The target is a dihydroxy-acid/6-phosphogluconate dehydratase C-terminal domain-containing protein from Asticcacaulis.

Target sequence: MTQFTQIHCQTATTASAGFAILHGSLAPEGCVVKLDGFTVDVFDGPARVFGSTRDALDGIARGRIRACDIVIIRQDGSEITAAGLQSVADALEDADIERVTVLTDARTTGSESGAIIGQVAPGAQARGPIAYVNDDDIIHIDIAARRIDVFADIDLRRATKAQKPGKITFGAGALEKYARMVTSVTNDGLL

Starting nanobody, numbered sequentially along the chain: QVQLVESGGGLVQPGGSLRLSCAASGFDIYYSRMYWVRQAPGKGPEWLSHMSMNGKNKKYTDSVKGRFTISRDNAKNTLYLQMNSLKPDDTAVYYCVAKDYLSGGKEYWGQGTQVTVSS

All structures and effects described here come from computation, not from experiment.

The first step changes the binder's tyrosine 31 to arginine, serine 52 to tyrosine, asparagine 57 to leucine and lysine 99 to serine. Tyr31 rests on target Leu57 and Asp58, Ser52 on target Asp94 and Ala95, Asn57 hydrogen-bonds to the Asp94 backbone, and Lys99 grazes target Asp90. These edits likely make the binder far looser than the baseline, the best design so far. No reliable pose emerges, so the cause cannot be traced.

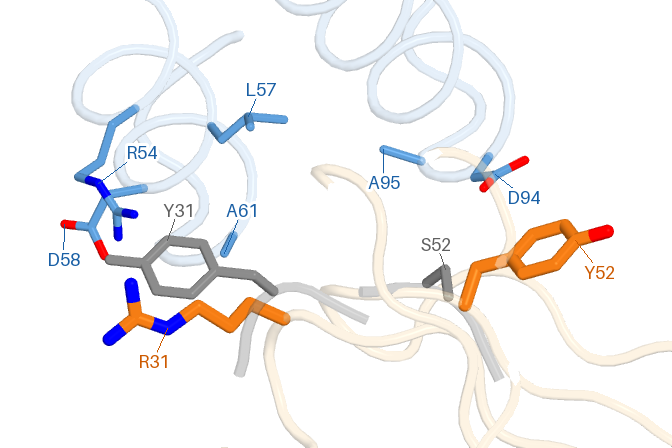
Tyrosine 31 to arginine and serine 52 to tyrosine near target Leu57, Asp58, Asp94 and Ala95, with old side chains gray, new ones orange and target residues blue. The close-ups each come from a single predicted structure, whose polar contacts are dashed; the discussion ignores those that don't recur across predictions.

The next step changes arginine 33 to tyrosine in CDR1, where the arginine forms a salt bridge with target Asp94. Predicted binding deteriorates, and the baseline stays. The tyrosine still leans on Asp94, but the salt bridge is gone, as are the contacts of binder Ser52 and Met53 with that residue. A neutral ring is probably a poor substitute for a positive charge beside this carboxylate.

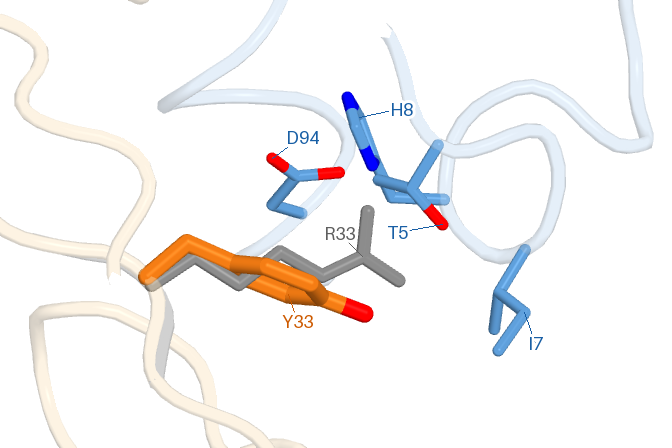
Arginine 33 to tyrosine, with the old binder laid onto the new pose, and target Thr5, Ile7, His8 and Asp94.

Methionine 53 to arginine is paired with lysine 99 to asparagine. Met53, in CDR2, lies against target Leu57, Ile60 and Ala61, and its backbone hydrogen-bonds to target Asp94; Lys99 only brushes target Asp90. The resulting binder is expected to grip the target far less firmly and is dropped. Its placement is uncertain. Burying a charge in a nonpolar patch could be costly, though the Lys99 edit may also matter.

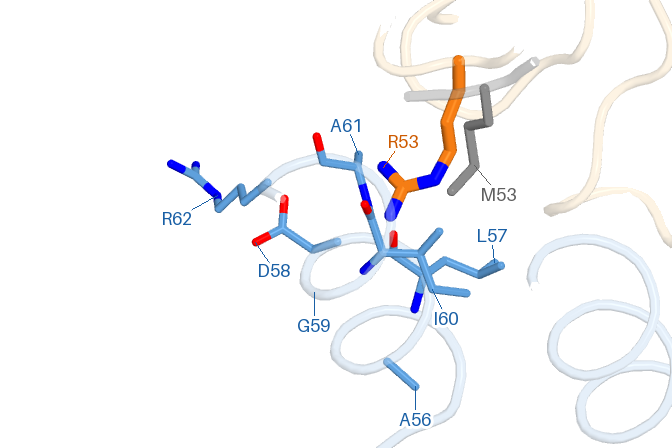
Methionine 53 to arginine, laid onto the earlier pose, beside target Leu57, Ile60 and Ala61.

Asparagine 57 to serine comes with glycine 105 to aspartate. Asn57 bonds to the backbone of target Asp94, and Gly105, in CDR3, just reaches target Ser87. The pair likely leaves the binder neither tighter nor looser, and the baseline is retained. Ser57 touches target Ala95 and hydrogen-bonds to target Asp96, which also gains a salt bridge from binder Lys59. Asp105 bonds to Ser87 but sits near the like charge of target Asp90, so gains and losses may cancel.

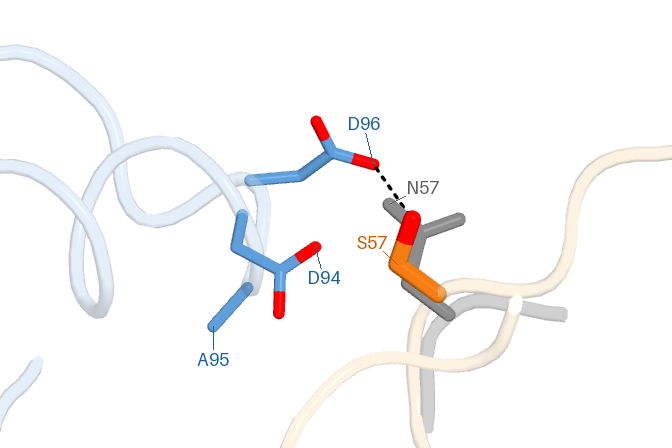
Asparagine 57 to serine, with target Asp94, Ala95 and Asp96.

Another step changes asparagine 54 to tyrosine and leucine 102 to threonine, residues that lie against target Ala61 and Arg54, respectively. Modelled binding deteriorates sharply, and both edits are discarded. With no dependable pose, crowding by the new ring cannot be distinguished from the loss of leucine's nonpolar surface.

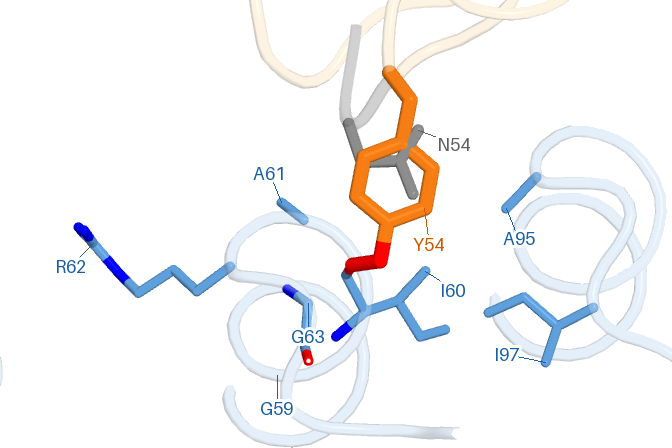
Asparagine 54 to tyrosine, near target Ile60, Ala61, Arg62 and Ala95.

Tyrosine 31 to glutamine is combined with glycine 104 to alanine. Tyr31 covers target Leu57 and Asp58, while Gly104 skims target Ser87. This binder is predicted to grip less firmly than the baseline and is set aside. Gln31 gives up both contacts and merely grazes target Arg54, whereas Ala104 behaves much as glycine does. The missing ring is the likelier cause, since a flexible amide offers leucine little to pack against.

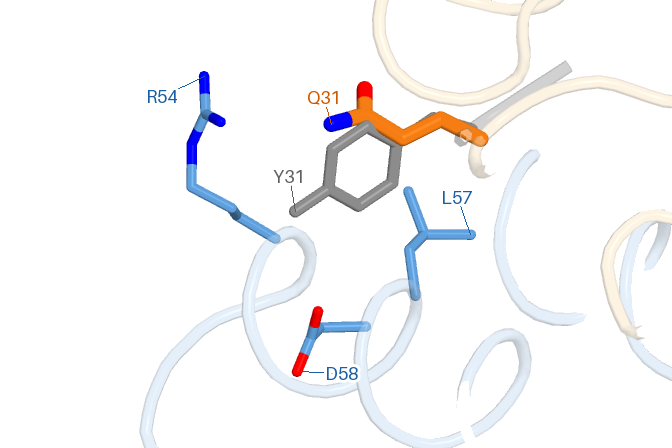
Tyrosine 31 to glutamine, with target Arg54, Leu57 and Asp58.

Tyrosine 31 to isoleucine is then tried with tyrosine 101 to threonine. Tyr31 meets target Leu57 and Asp58. Tyr101, in CDR3, spans target Leu57, Ser87, Asp90, Ala91 and Asp94, hydrogen-bonding to Asp94 and, through the backbone, to Ser87. The edits likely make a much looser binder, and neither is kept. The complex cannot be modelled with confidence, plausibly because two short, branched side chains cannot fill the space of two rings.

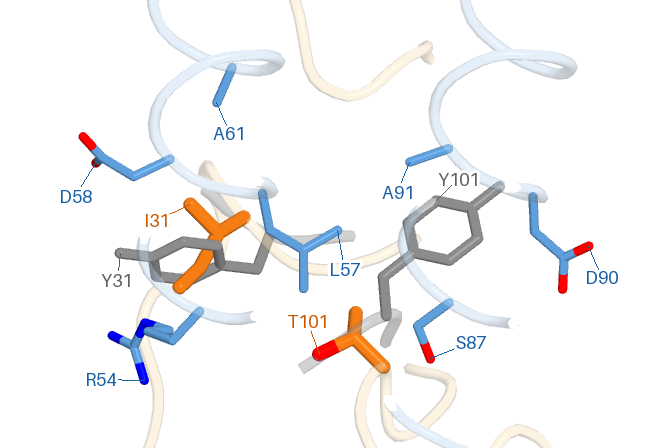
Tyrosine 101 to threonine and tyrosine 31 to isoleucine, with target Leu57, Asp58, Ser87, Asp90 and Ala91.

Asparagine 54 to isoleucine accompanies tyrosine 101 to histidine. Asn54 touches target Ala61, and Tyr101 stretches from target Leu57 to Ser87 and Asp94. Computed binding deteriorates, leaving the baseline in place. Ile54 adds a contact with target Ala95. His101 keeps both hydrogen bonds but no longer packs against Leu57 or Ser87, which suggests that the size of the ring matters alongside its polar bonds.

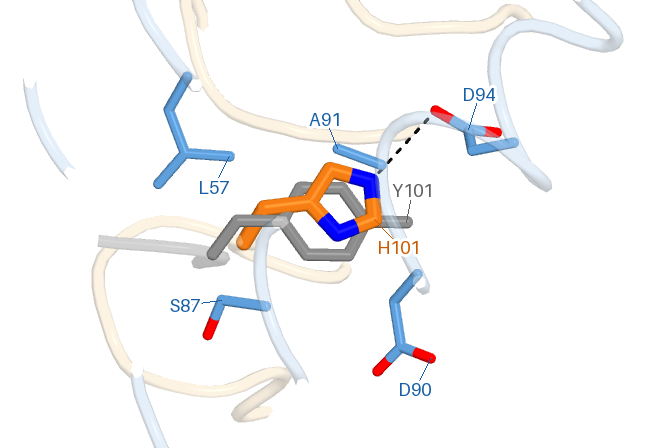
Tyrosine 101 to histidine, with target Leu57, Ser87, Asp90, Ala91 and Asp94.

The following step changes arginine 33 to lysine and glycine 104 to aspartate. Arg33 is paired with target Asp94, and Gly104 lightly touches target Ser87. The modelled binder grips the target more firmly and becomes the baseline. Lys33 preserves the salt bridge, and Asp104 settles against target Ala83; either could account for the gain. Binder Ser52, Met53 and Tyr101 each lose a contact with Asp94, which hints that those contacts matter less than the charge pair.

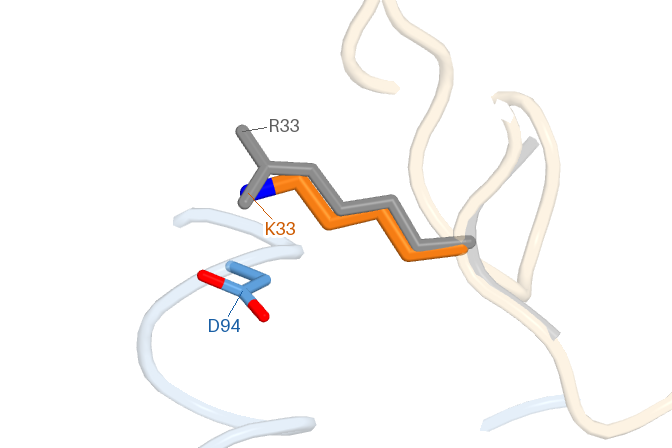
Arginine 33 to lysine, with target Asp94.

Aromatic residues are next introduced together: serine 52 to phenylalanine, methionine 53 to tyrosine, asparagine 57 to tyrosine and lysine 99 to tyrosine. In this baseline, Ser52 touches target Ala95, Met53 covers target Leu57, Ile60 and Ala61, Asn57 lies along target Asp94 to Asp96, and Lys99 forms salt bridges with target Asp90 and Asp94. The combination likely gives a far looser binder and is rejected. No credible pose is found, perhaps because the rings crowd CDR2 while Lys99's charge disappears.

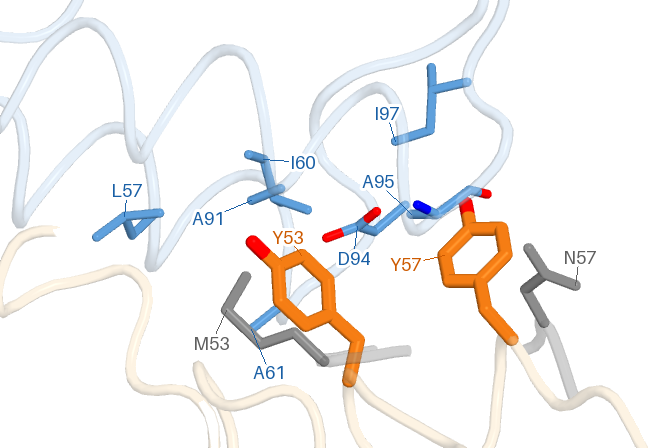
Asparagine 57 to tyrosine and methionine 53 to tyrosine, laid onto the earlier pose, with target Leu57, Ile60, Ala61, Asp94 and Ala95.

Tyrosine 31 to phenylalanine removes only the hydroxyl from the ring that sits on target Leu57 and Asp58. Predicted binding improves, and the edit is carried forward. Phe31 keeps both contacts and adds target Arg54, while binder Tyr30 gains packing against Asp58. The ring appears to be the useful part, and it may seat better without a hydroxyl that must shed its water.

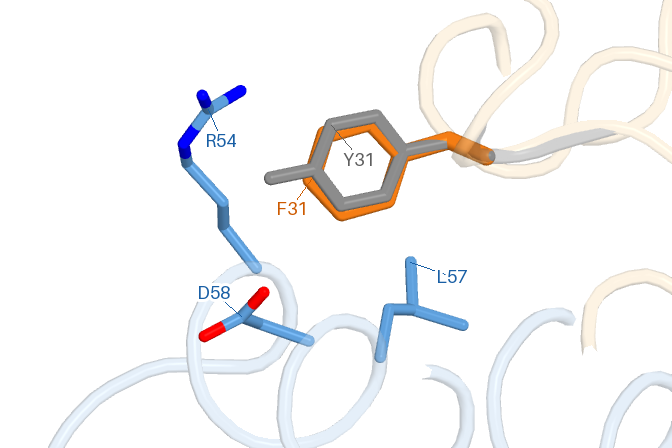
Tyrosine 31 to phenylalanine, with target Arg54, Leu57 and Asp58.

Methionine 53 to valine shortens the side chain that lies on target Leu57, Ile60 and Ala61. This yields a binder expected to hold the target less firmly, so methionine stays. Val53 makes only glancing contact with target Ala61 and Ala91. Although nonpolar, it seems too short to reach across the patch.

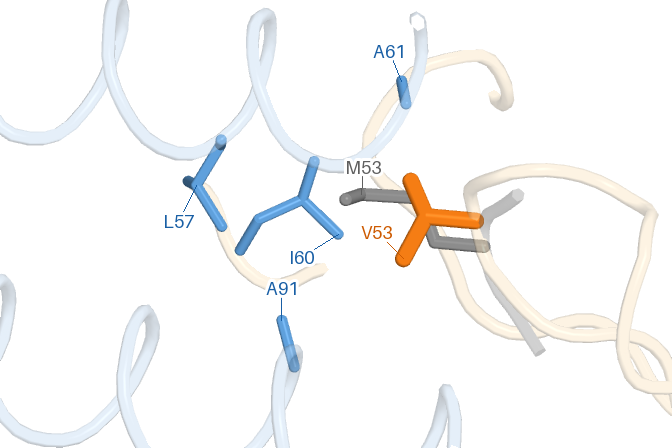
Methionine 53 to valine, with target Leu57, Ile60, Ala61 and Ala91.

Methionine 53 to isoleucine revisits the same contacts with target Leu57, Ile60 and Ala61, together with glutamate 107 to isoleucine, at a position with no stable target contact. The pair likely makes the binder tighter, and both enter the baseline. Ile53 retains methionine's partners, perhaps because it reaches further than valine while being less flexible than methionine. Ile107 remains out of steady contact, but an indirect contribution cannot be excluded.

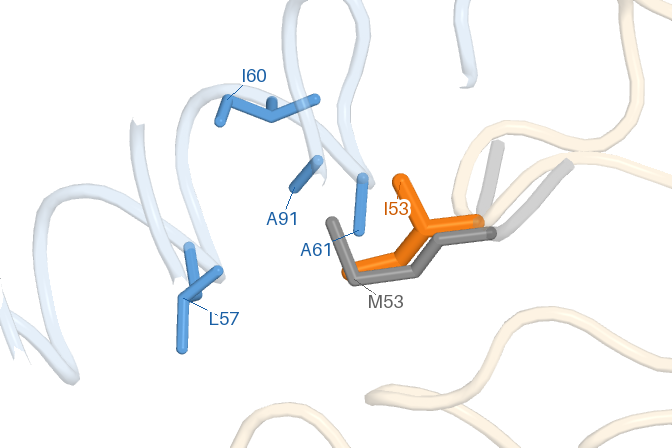
Methionine 53 to isoleucine, with target Leu57, Ile60, Ala61 and Ala91.

The next step changes aspartate 28 to glutamate, tyrosine 30 to histidine, serine 32 to alanine and lysine 58 to isoleucine. Of these, only Tyr30 steadily meets the target, hydrogen-bonding to its Asp58 and Arg62 and packing on its Asp58 and Ala61. Computed binding improves, and the whole set is adopted. Glu28 forms a salt bridge with target Arg54, while His30 keeps the Asp58 bond and rests on Ala61 and Arg62. Ala32 and Ile58 make no lasting contact. Binder Ile53 loses target Ile60, and binder Lys99 its bridge to target Asp90. The longer reach of glutamate is a plausible source of the gain, though no edit is isolated.

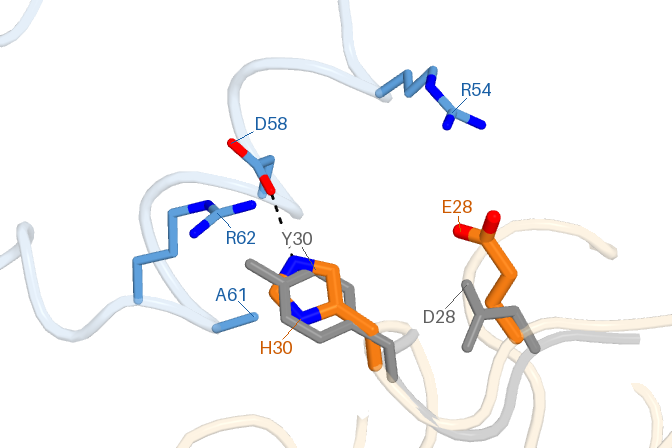
Tyrosine 30 to histidine and aspartate 28 to glutamate, with target Arg54, Asp58, Ala61 and Arg62.

Asparagine 54 to aspartate is paired with tyrosine 101 to glycine. Asn54 touches target Ala61, and Tyr101 covers target Leu57, Ser87, Asp90, Ala91 and Asp94. The binder is predicted to grip far less firmly, and the baseline stands. Asp54 keeps its contact, but Gly101 retains only the backbone bond to Ser87, and binder Lys99 shifts its salt bridge from Asp94 to Asp90. Emptying the space that the ring fills probably explains most of the loss.

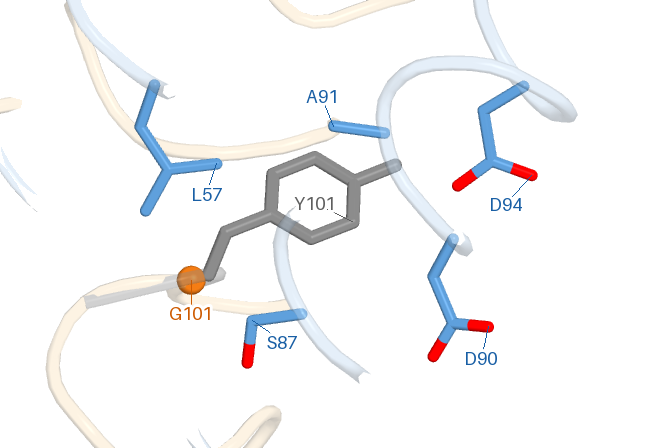
Tyrosine 101 to glycine, with target Leu57, Ser87, Asp90, Ala91 and Asp94.

Asparagine 57 to glutamine comes with tyrosine 101 to glutamate. Asn57 bonds to the backbone of target Asp94 and touches target Ala95, while Tyr101 lies against both target Asp90 and Asp94. These edits likely loosen the binder greatly and are not retained. Gln57 touches target Ala95 and Asp96 but lacks the backbone bond. Glu101 still meets target Leu57 and Ser87, yet places a negative charge near Asp90 and Asp94, where repulsion is likely. Binder Lys99 again trades Asp94 for Asp90, and binder Ile53 regains target Ile60.

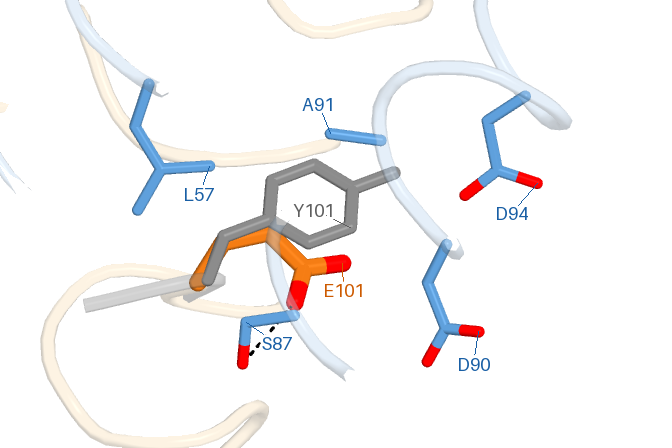
Tyrosine 101 to glutamate, with target Leu57, Ser87, Asp90, Ala91 and Asp94.

Serine 52 to glutamate replaces a small CDR2 residue resting on target Ala95. Modelled binding deteriorates, so serine is kept. Glu52 touches Ala95 and target Asp94, bringing like charges together. Binder Lys33 loses its salt bridge and packing with Asp94, and binder Asn57 loses its backbone bond. The added charge and bulk appear to unsettle the whole network around this aspartate.

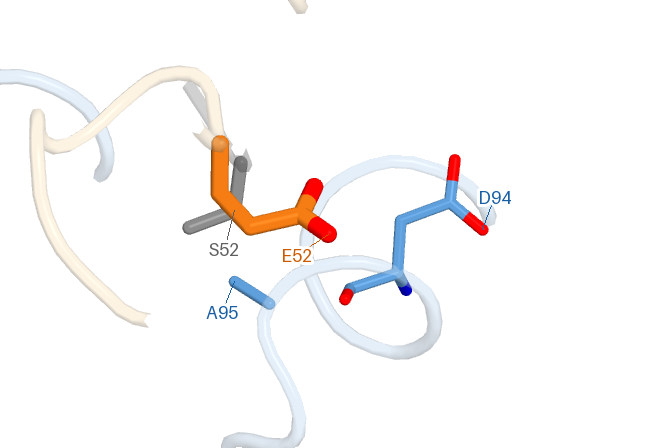
Serine 52 to glutamate, with target Asp94 and Ala95.

Aspartate 104 to asparagine removes the charge from the CDR3 residue lying against target Ala83. The resulting binder is expected to grip about as firmly, and the baseline is unchanged. Asn104 makes the same contact, suggesting that the negative charge contributes little here.

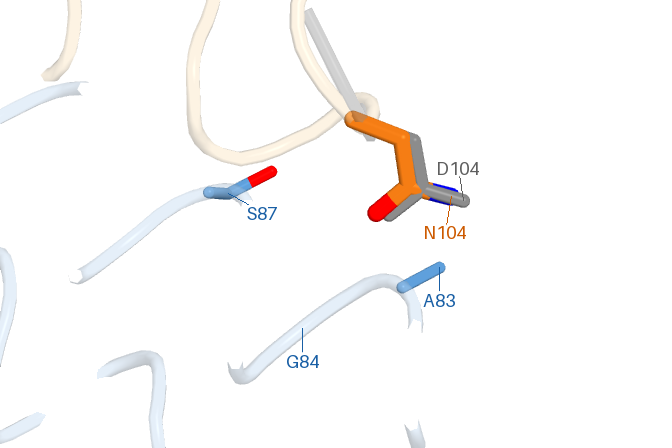
Aspartate 104 to asparagine, with target Ala83, Gly84 and Ser87.

The best design overall is this baseline, which is predicted to bind far better than the starting nanobody, with a confidently modelled interface. It carries Glu28, His30, Phe31, Ala32, Lys33, Ile53, Ile58, Asp104 and Ile107.

Final sequence: QVQLVESGGGLVQPGGSLRLSCAASGFEIHFAKMYWVRQAPGKGPEWLSHMSINGKNIKYTDSVKGRFTISRDNAKNTLYLQMNSLKPDDTAVYYCVAKDYLSDGKIYWGQGTQVTVSS

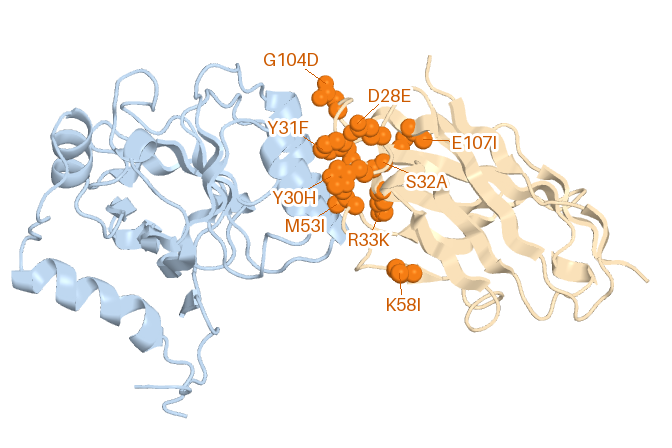
The whole final complex, with the target pale blue, the binder pale orange and side chains that differ from the start as orange spheres.

Against this largely helical site, the predictions favor nonpolar packing flanked by matched charges. Binder position 101 appears to need a large ring with a hydrogen-bonding tip, since every variant lacking the tyrosine fares worse, though always with a second edit. Position 31 favors phenylalanine over target Arg54, Leu57 and Asp58, with binder Leu102 packing alongside. Position 53 favors a nonpolar side chain longer than valine, such as isoleucine, near target Ala61.

Target Asp94 is best met by a positive charge at binder position 33, supported by Lys99 and hydrogen bonds from Asn57 and Tyr101. At the other edge, the best design offers Glu28 to target Arg54 and a hydrogen bond from His30 to target Asp58. Binder position 104 accepts aspartate or asparagine about equally. The predictions argue against acidic side chains at binder positions 52 and 101, against giving up the rings at 31 and 101, and, less certainly, against loading CDR2 with bulky aromatic residues.